# Tuning a nanobody against PemK

The target is the growth inhibitor PemK from Bacteroidota, and the binder is a 123-residue nanobody. All structures and outcomes here are computed, not measured in an experiment.

Target sequence: MEMNKGDIVLIPFPFTDLSGNKLRPAVILFSKESDIMVCFITSNMKWRDFSDIEIKKTEANGLKVDSVLKVSKIATLDKYLLVGKLGILNSSEIAEMNKILENLLKLK

Starting nanobody: AVQLQASGGGFVQPGGSLRLSCAASGFTLPPVGAGWFRQAPGKEREFVSAINWDTGNTYYADSVKGRFTISRDNSKNTVYLQMNSLRAEDTATYYCAAVFLASRGTNEYELYWGQGTQVTVSS

Structure prediction before any mutation:
């Protein structure tokens, strides 16, 4: 399965293996042969900070409810833990994500 | 409760074909997507193919592109995997999987697995 930066994918929650049945959305930041790096999406709008991006549900992104991309909540996972793809962020959302990542990585 | 019934496995010679079926029942919300995974003895489970239920978009592992075709029948809530030009390396237990939204108004999803069906490709 081809995975590109900005793709919204479903991954296990908690991220230990596929033994449970709960999945949550995440955005791909980086994909290698055996590993992916993601940041998480939550529908909890209550806990916002400067590194969060509001993501409206669209047909293209496949989300079922307006959500928050938590750019600072980064994880690296084994690629086999990917269950599927919901959609993709639009170009302005990817650009905003990139800007936040640049700031985070320079400062910490 | 959601149940997935997989069928269609068997023994076949290299170059042969099989068609797997996976029927879903016991759900209240339609599936978001469905697909197939496989696991050979001593190996980790690997992705084979998936289909987005709404758009019909299909996805394939590189190892099966051009040989396998996934499809769905909404009226039967069934996903199919047509496997052509089978090779010895395709020998595995094949599992269907489907993803359902846990409840409206959330991004919480649930993954369900069918029982495996054995596919054996040997000369």

Numbering runs sequentially along each chain, without an antibody scheme. The nanobody sits mainly on its third binding loop, CDR3. Its Y109 and L111 form backbone-to-backbone hydrogen bonds with target L23 and N21, respectively, and together cover a hydrophobic patch of target L10, L23, V83 and L86. Binder N107 hydrogen-bonds to target K64 and S67, while binder D54 and E110 form salt bridges with target K64 and K22.

Each trial makes substitutions in the baseline, the best nanobody so far.

## 1. N52R

Binder N52, in CDR2, only grazes target K85 and L86. Against the target, the N52R variant is predicted to perform on par with the baseline, which stays. The arginine hydrogen-bonds to the backbone of target L86 but lies near the like charge of target K64, so gain and cost may cancel.

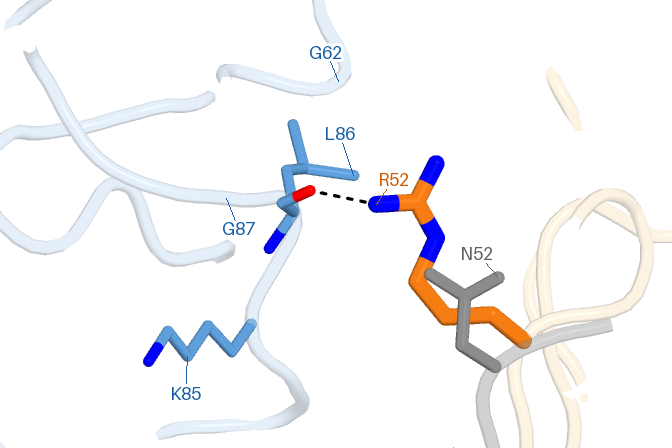
N52R, with the old side chain gray, the new one orange, and target G62, K85, L86 and G87 blue. The close-ups each come from a single predicted structure, whose polar contacts are dashed; a bond that most other predictions lack is treated as absent in the text.

## 2. N52L and A102E

The loosely engaged N52 becomes leucine, and A102, a CDR3 residue with no lasting contact, becomes glutamate. The prediction flags a possible no-op for affinity, and neither is kept. L52 rests against target L86 and E102 forms a salt bridge with target K22, but new contacts need not bring a net benefit.

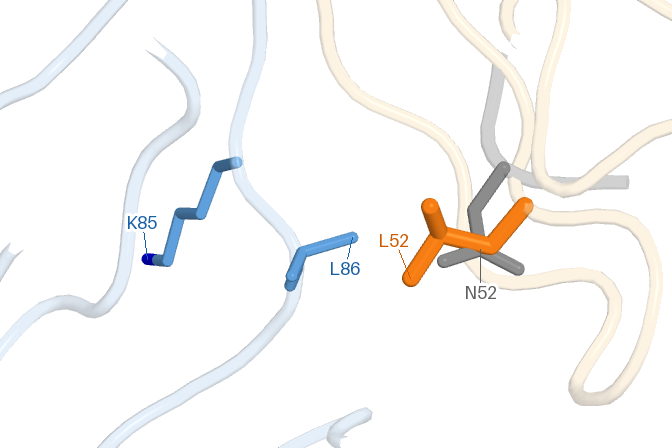
N52L beside target K85 and L86.

## 3. Y59Q and E108D

Binder Y59, in CDR2, brushes target K85, and binder E108 brushes target L23. Modeled together, Y59Q and E108D appear to enhance binding, and both join the baseline. Q59 lies against target M1, while D108 has no stable partner. Glutamine may fit this edge better than a ring, though either substitution could be responsible.

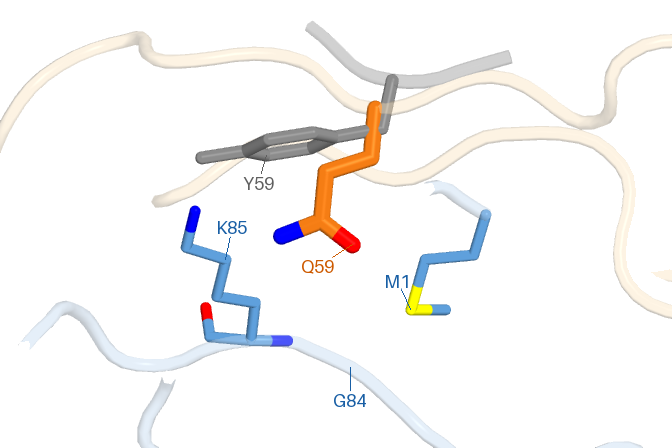
Y59Q with target M1, G84 and K85.

## 4. P31L and L111I

Binder P31, in CDR1, makes no lasting contact, whereas L111 bonds to the backbone of target N21 and leans on target L23 and V83. Built from the baseline, the P31L and L111I variant is the stronger predicted binder and replaces it.

L31 remains unengaged. I111 keeps the old contacts and also packs against target N21. Isoleucine branches close to the backbone and favors extended conformations, which may suit this pairing, but an indirect effect of P31L is possible.

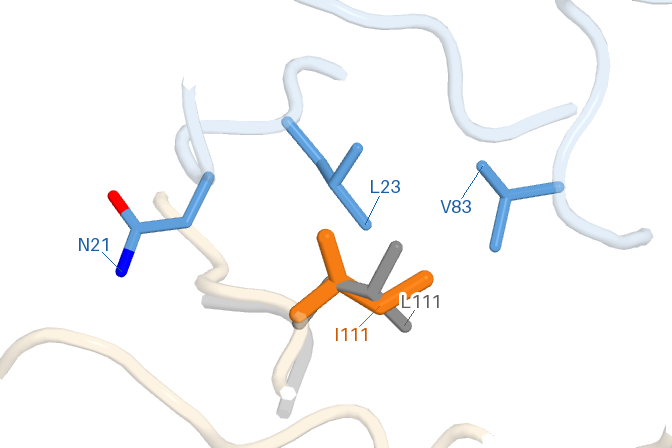
L111I among target N21, L23 and V83.

## 5. Q59Y and I111N

Binder Q59, touching target M1 and K85, returns to tyrosine, and I111, against target N21, L23 and V83, becomes asparagine. This variant is predicted to perform far worse than the baseline and is dropped.

Y59 retains only target M1. N111 keeps its backbone bond but sets a polar amide against target L23 and V83. Burying that amide is probably costly, and the reversion may add to the loss.

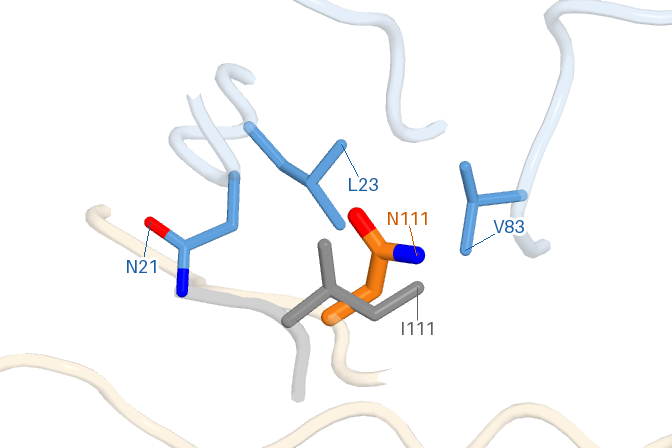
I111N among target N21, L23 and V83.

## 6. Q59L and N107S

Binder Q59 touches target M1 and K85. Binder N107 meets target P25 and L63 and hydrogen-bonds to target S67 and the backbone of K64 and V65. The prediction flags Q59L with N107S as a possible affinity gain, and both carry forward.

L59 packs against target M1, M3 and G84, plausibly a good setting for leucine. S107 keeps the bond to target S67, settles against target S43 and bonds to it through its own backbone. Binder N52 and D62 also gain hydrogen bonds to the target backbone at K85 and M1. The credit cannot be divided between the substitutions.

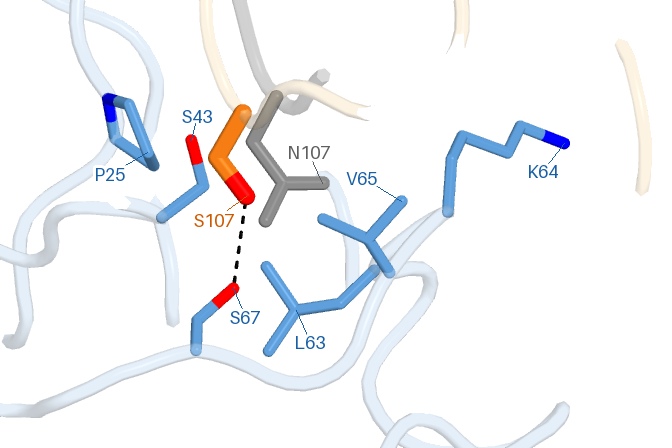
N107S with target P25, S43, L63, K64, V65 and S67.

## 7. S107N and I111L

Two positions revert: S107, bonded to target S43 and S67, and I111, against target N21, L23 and V83. As modeled, the pair appears to impair binding, so the baseline stands. N107 trades target S43 for the backbone of target K64 and V65, while L111 keeps isoleucine's partners. The result agrees with trials 4 and 6 without isolating either position.

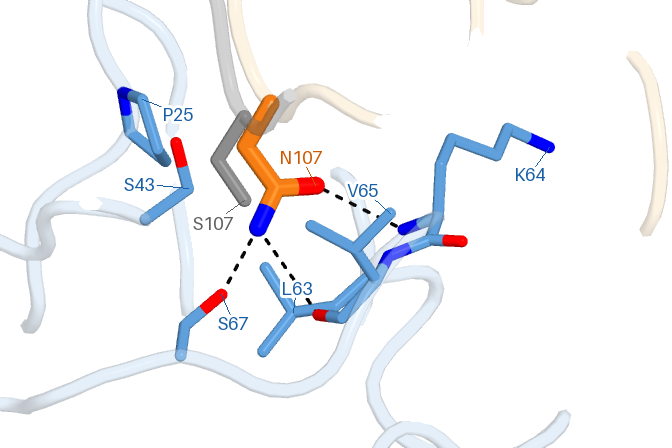
S107N near target S43, K64, V65 and S67.

## 8. G33I

Binder G33, in CDR1, has no side chain and no persistent contact. The G33I variant is the stronger predicted binder and becomes the baseline.

I33 reaches target L10, G84 and K85, and neighboring binder V32 now meets target L86, although binder F37 loses target V83. This lone substitution earns the credit, probably by filling space beside the hydrophobic patch.

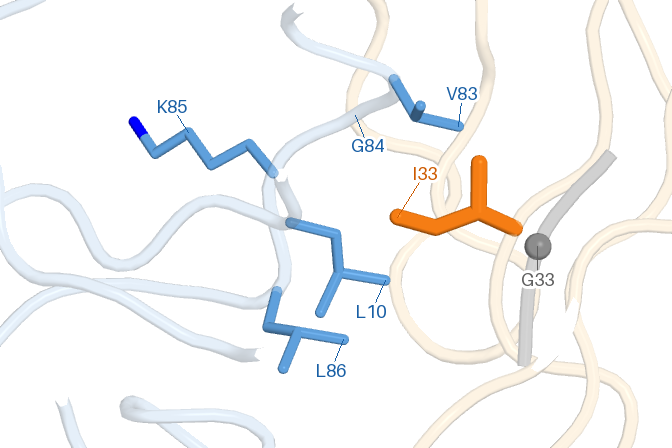
G33I with target L10 and V83 through L86.

## 9. I33V and Y109S

Binder I33 touches target L10, G84 and K85, while Y109 spans target L10, L23, P25 and L86. Shrinking them to valine and serine is predicted to perform far worse than the baseline, and both are discarded. The variant cannot be placed reliably on the target, so its contacts are unknown. Losing the aromatic ring is the likelier cause, being the more drastic change.

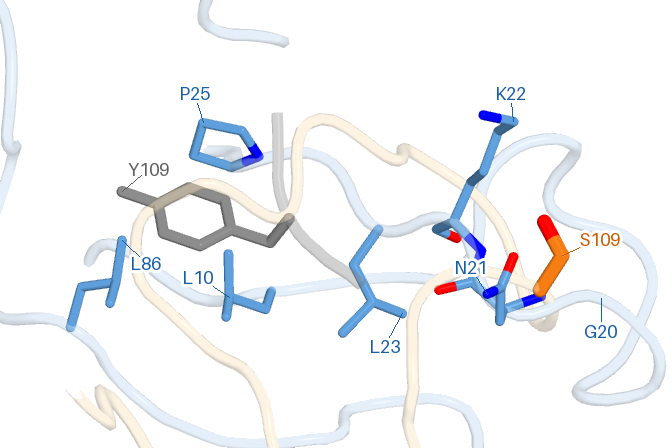
Y109S, with the variant laid onto the earlier design's pose, near target L10, L23, P25 and L86.

## 10. L59N and Y109R

Binder L59, now touching target M3, becomes asparagine, and Y109, on the hydrophobic patch, becomes arginine. The prediction flags a possible large affinity loss, and the baseline stays. Again no dependable binding arrangement emerges. A charge probably suits the target's leucines poorly, though L59N also removes a nonpolar side chain.

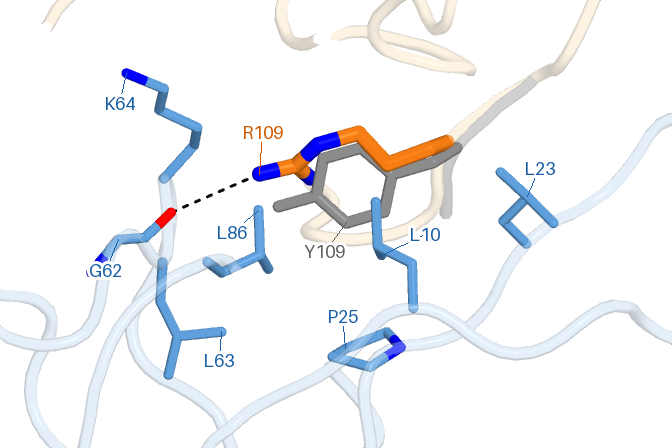
Y109R with target L10, L23, P25, K64 and L86.

## 11. T106I and Y109W

Binder T106 skims target S43 and V65, and Y109 covers the patch. Modeled together, T106I and Y109W appear to impair binding severely, and neither is kept.

I106 hardly engages the target, and W109 retains tyrosine's partners. However, binder V32 loses target L86 and binder I33 loses target L10 and K85, while framework residues F37 and E46 pick up target V83 and Y80. The larger ring may shift the nanobody and displace CDR1, though T106I could contribute.

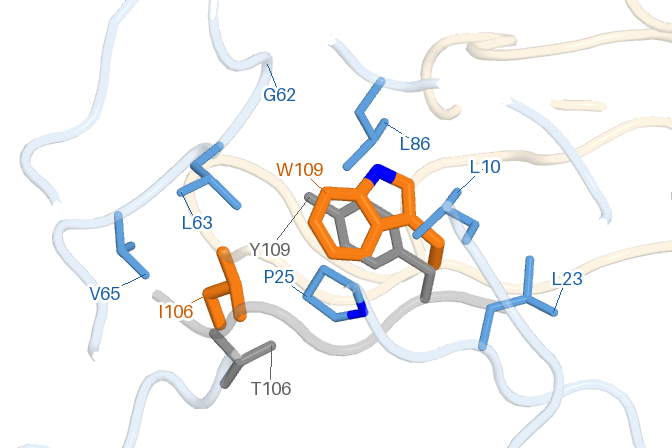
Y109W and T106I with target L10, L23, P25, V65 and L86.

## 12. S107D and Y109F

In this baseline, S107 touches target P25 and bonds to target S43, while Y109 lies on the patch. The S107D and Y109F variant is predicted to bind neither more strongly nor more weakly, and is not adopted.

D107 bonds to target S67 and the backbone of K64 and V65, much as asparagine does. F109 keeps the backbone pairing but swaps packing against target L23 for K64, and binder V32 loses target L86. Tyrosine's hydroxyl looks dispensable.

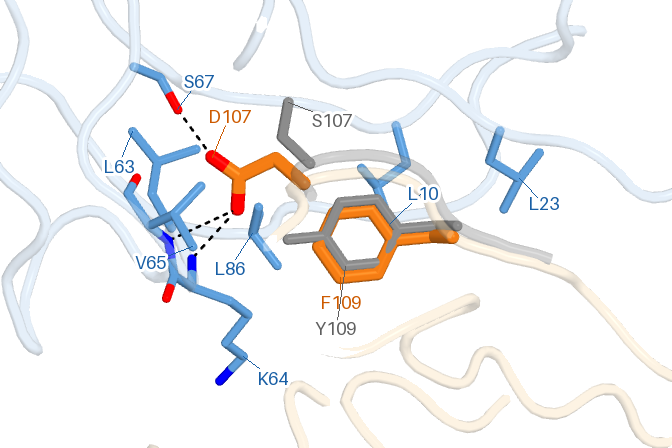
Y109F and S107D with target L10, L23, K64, V65, S67 and L86.

## 13. S107H

Binder S107, beside target P25 and S43, now changes alone to histidine. The variant is predicted to perform worse than the baseline and is set aside. H107 touches target P25, S43, L63 and V65 and bonds to target S67, yet binder V32 loses target L86. Accommodating the ring may disturb the wider fit.

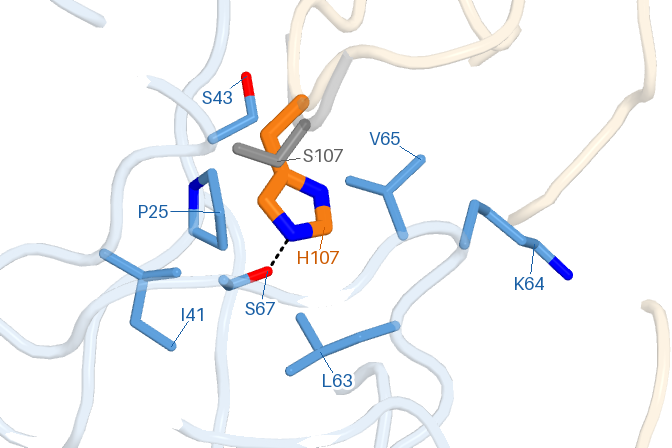
S107H among target P25, S43, L63, V65 and S67.

## 14. S107Y

The same serine, with its backbone bond to target S43, becomes tyrosine. The prediction flags a possible affinity loss, so serine stays.

Y107 lies against target R24, T42 and S43 without that bond. Binder F37 and Y109 gain target V83 and K64, and binder V32 again loses target L86. That contact also disappears in the neutral trial 12, so it is an incomplete explanation, but this site seems ill suited to rings.

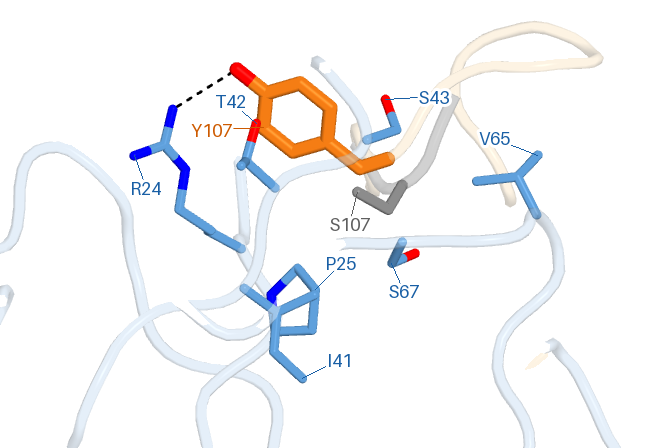
S107Y near target R24, P25, T42 and S43.

## 15. N52S and Y109F

Binder N52 now hydrogen-bonds to the backbone of target K85 and L86, and Y109 covers the patch. As modeled, N52S with Y109F appears to leave binding unaffected, and the baseline is retained.

S52 gives up those bonds, while F109 keeps all of tyrosine's partners. Binder V99 gains target L10, and binder S107 loses target P25. Phenylalanine again seems adequate, and the N52 bonds look nonessential.

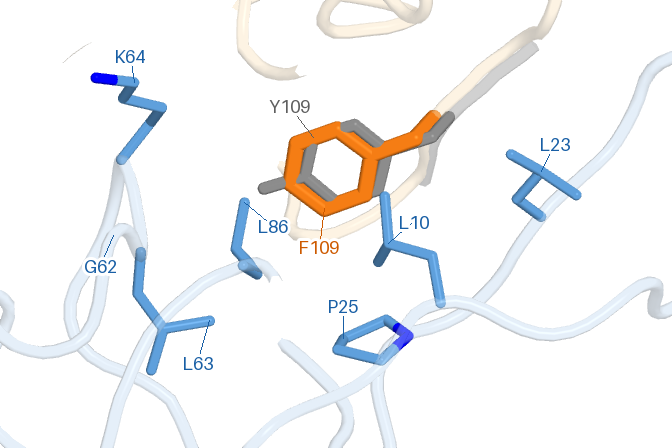
Y109F with target L10, L23, P25 and L86.

## 16. N52L and S107N

Binder N52, bonded to target K85 and L86, becomes leucine, and S107, at target P25 and S43, becomes asparagine. This variant is the weaker predicted binder and is dropped.

L52 touches target L86 without hydrogen bonding, N107 returns to the backbone of target K64 and V65, and CDR1 loses contact with target L10, K85 and L86. Since N52L is tolerated in trial 2, suspicion falls on S107N, though that earlier baseline lacks the N52 bonds.

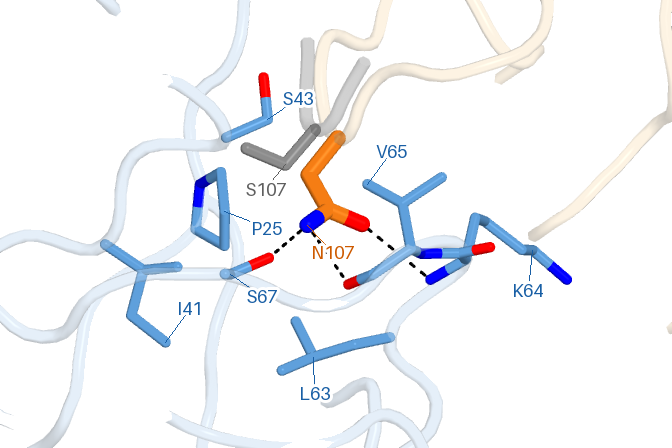
S107N with target P25, S43, K64, V65 and S67.

## The final design

The best design is the one from trial 8, carrying P31L, G33I, Y59L, N107S, E108D and L111I. It is predicted to bind far better than the starting nanobody, with a confidently modeled interface.

Final sequence: AVQLQASGGGFVQPGGSLRLSCAASGFTLPLVIAGWFRQAPGKEREFVSAINWDTGNTLYADSVKGRFTISRDNSKNTVYLQMNSLRAEDTATYYCAAVFLASRGTSDYEIYWGQGTQVTVSS

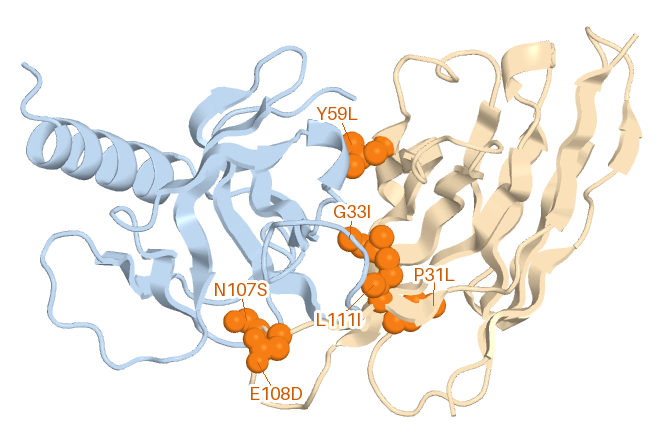
The final complex, with the target pale blue, the binder pale orange, and side chains that differ from the start as orange spheres.

## What PemK wants from a binder

The predictions favor nonpolar cover over target L10, L23, P25, V83 and L86, anchored by CDR3 backbone bonds to target N21 and L23. On the binder, that means tyrosine or phenylalanine at 109, isoleucine at 111 and isoleucine at 33, the only gain traced to a single substitution.

Around this core, they favor a small serine at binder 107 and leucine at 59, near the target's N-terminal methionines. Aspartate also seems tolerated at 107, and the contacts do not explain why asparagine variants fare less well. Binder D54 and D108 supply acidic partners for target K64 and R24, while binder position 52 is fairly forgiving.

The predictions argue against histidine or tyrosine at 107. The largest losses accompany serine, arginine or tryptophan at 109 and asparagine at 111, although each comes with a second substitution. A well-fitted hydrophobic core appears to matter more than extra contacts around its rim.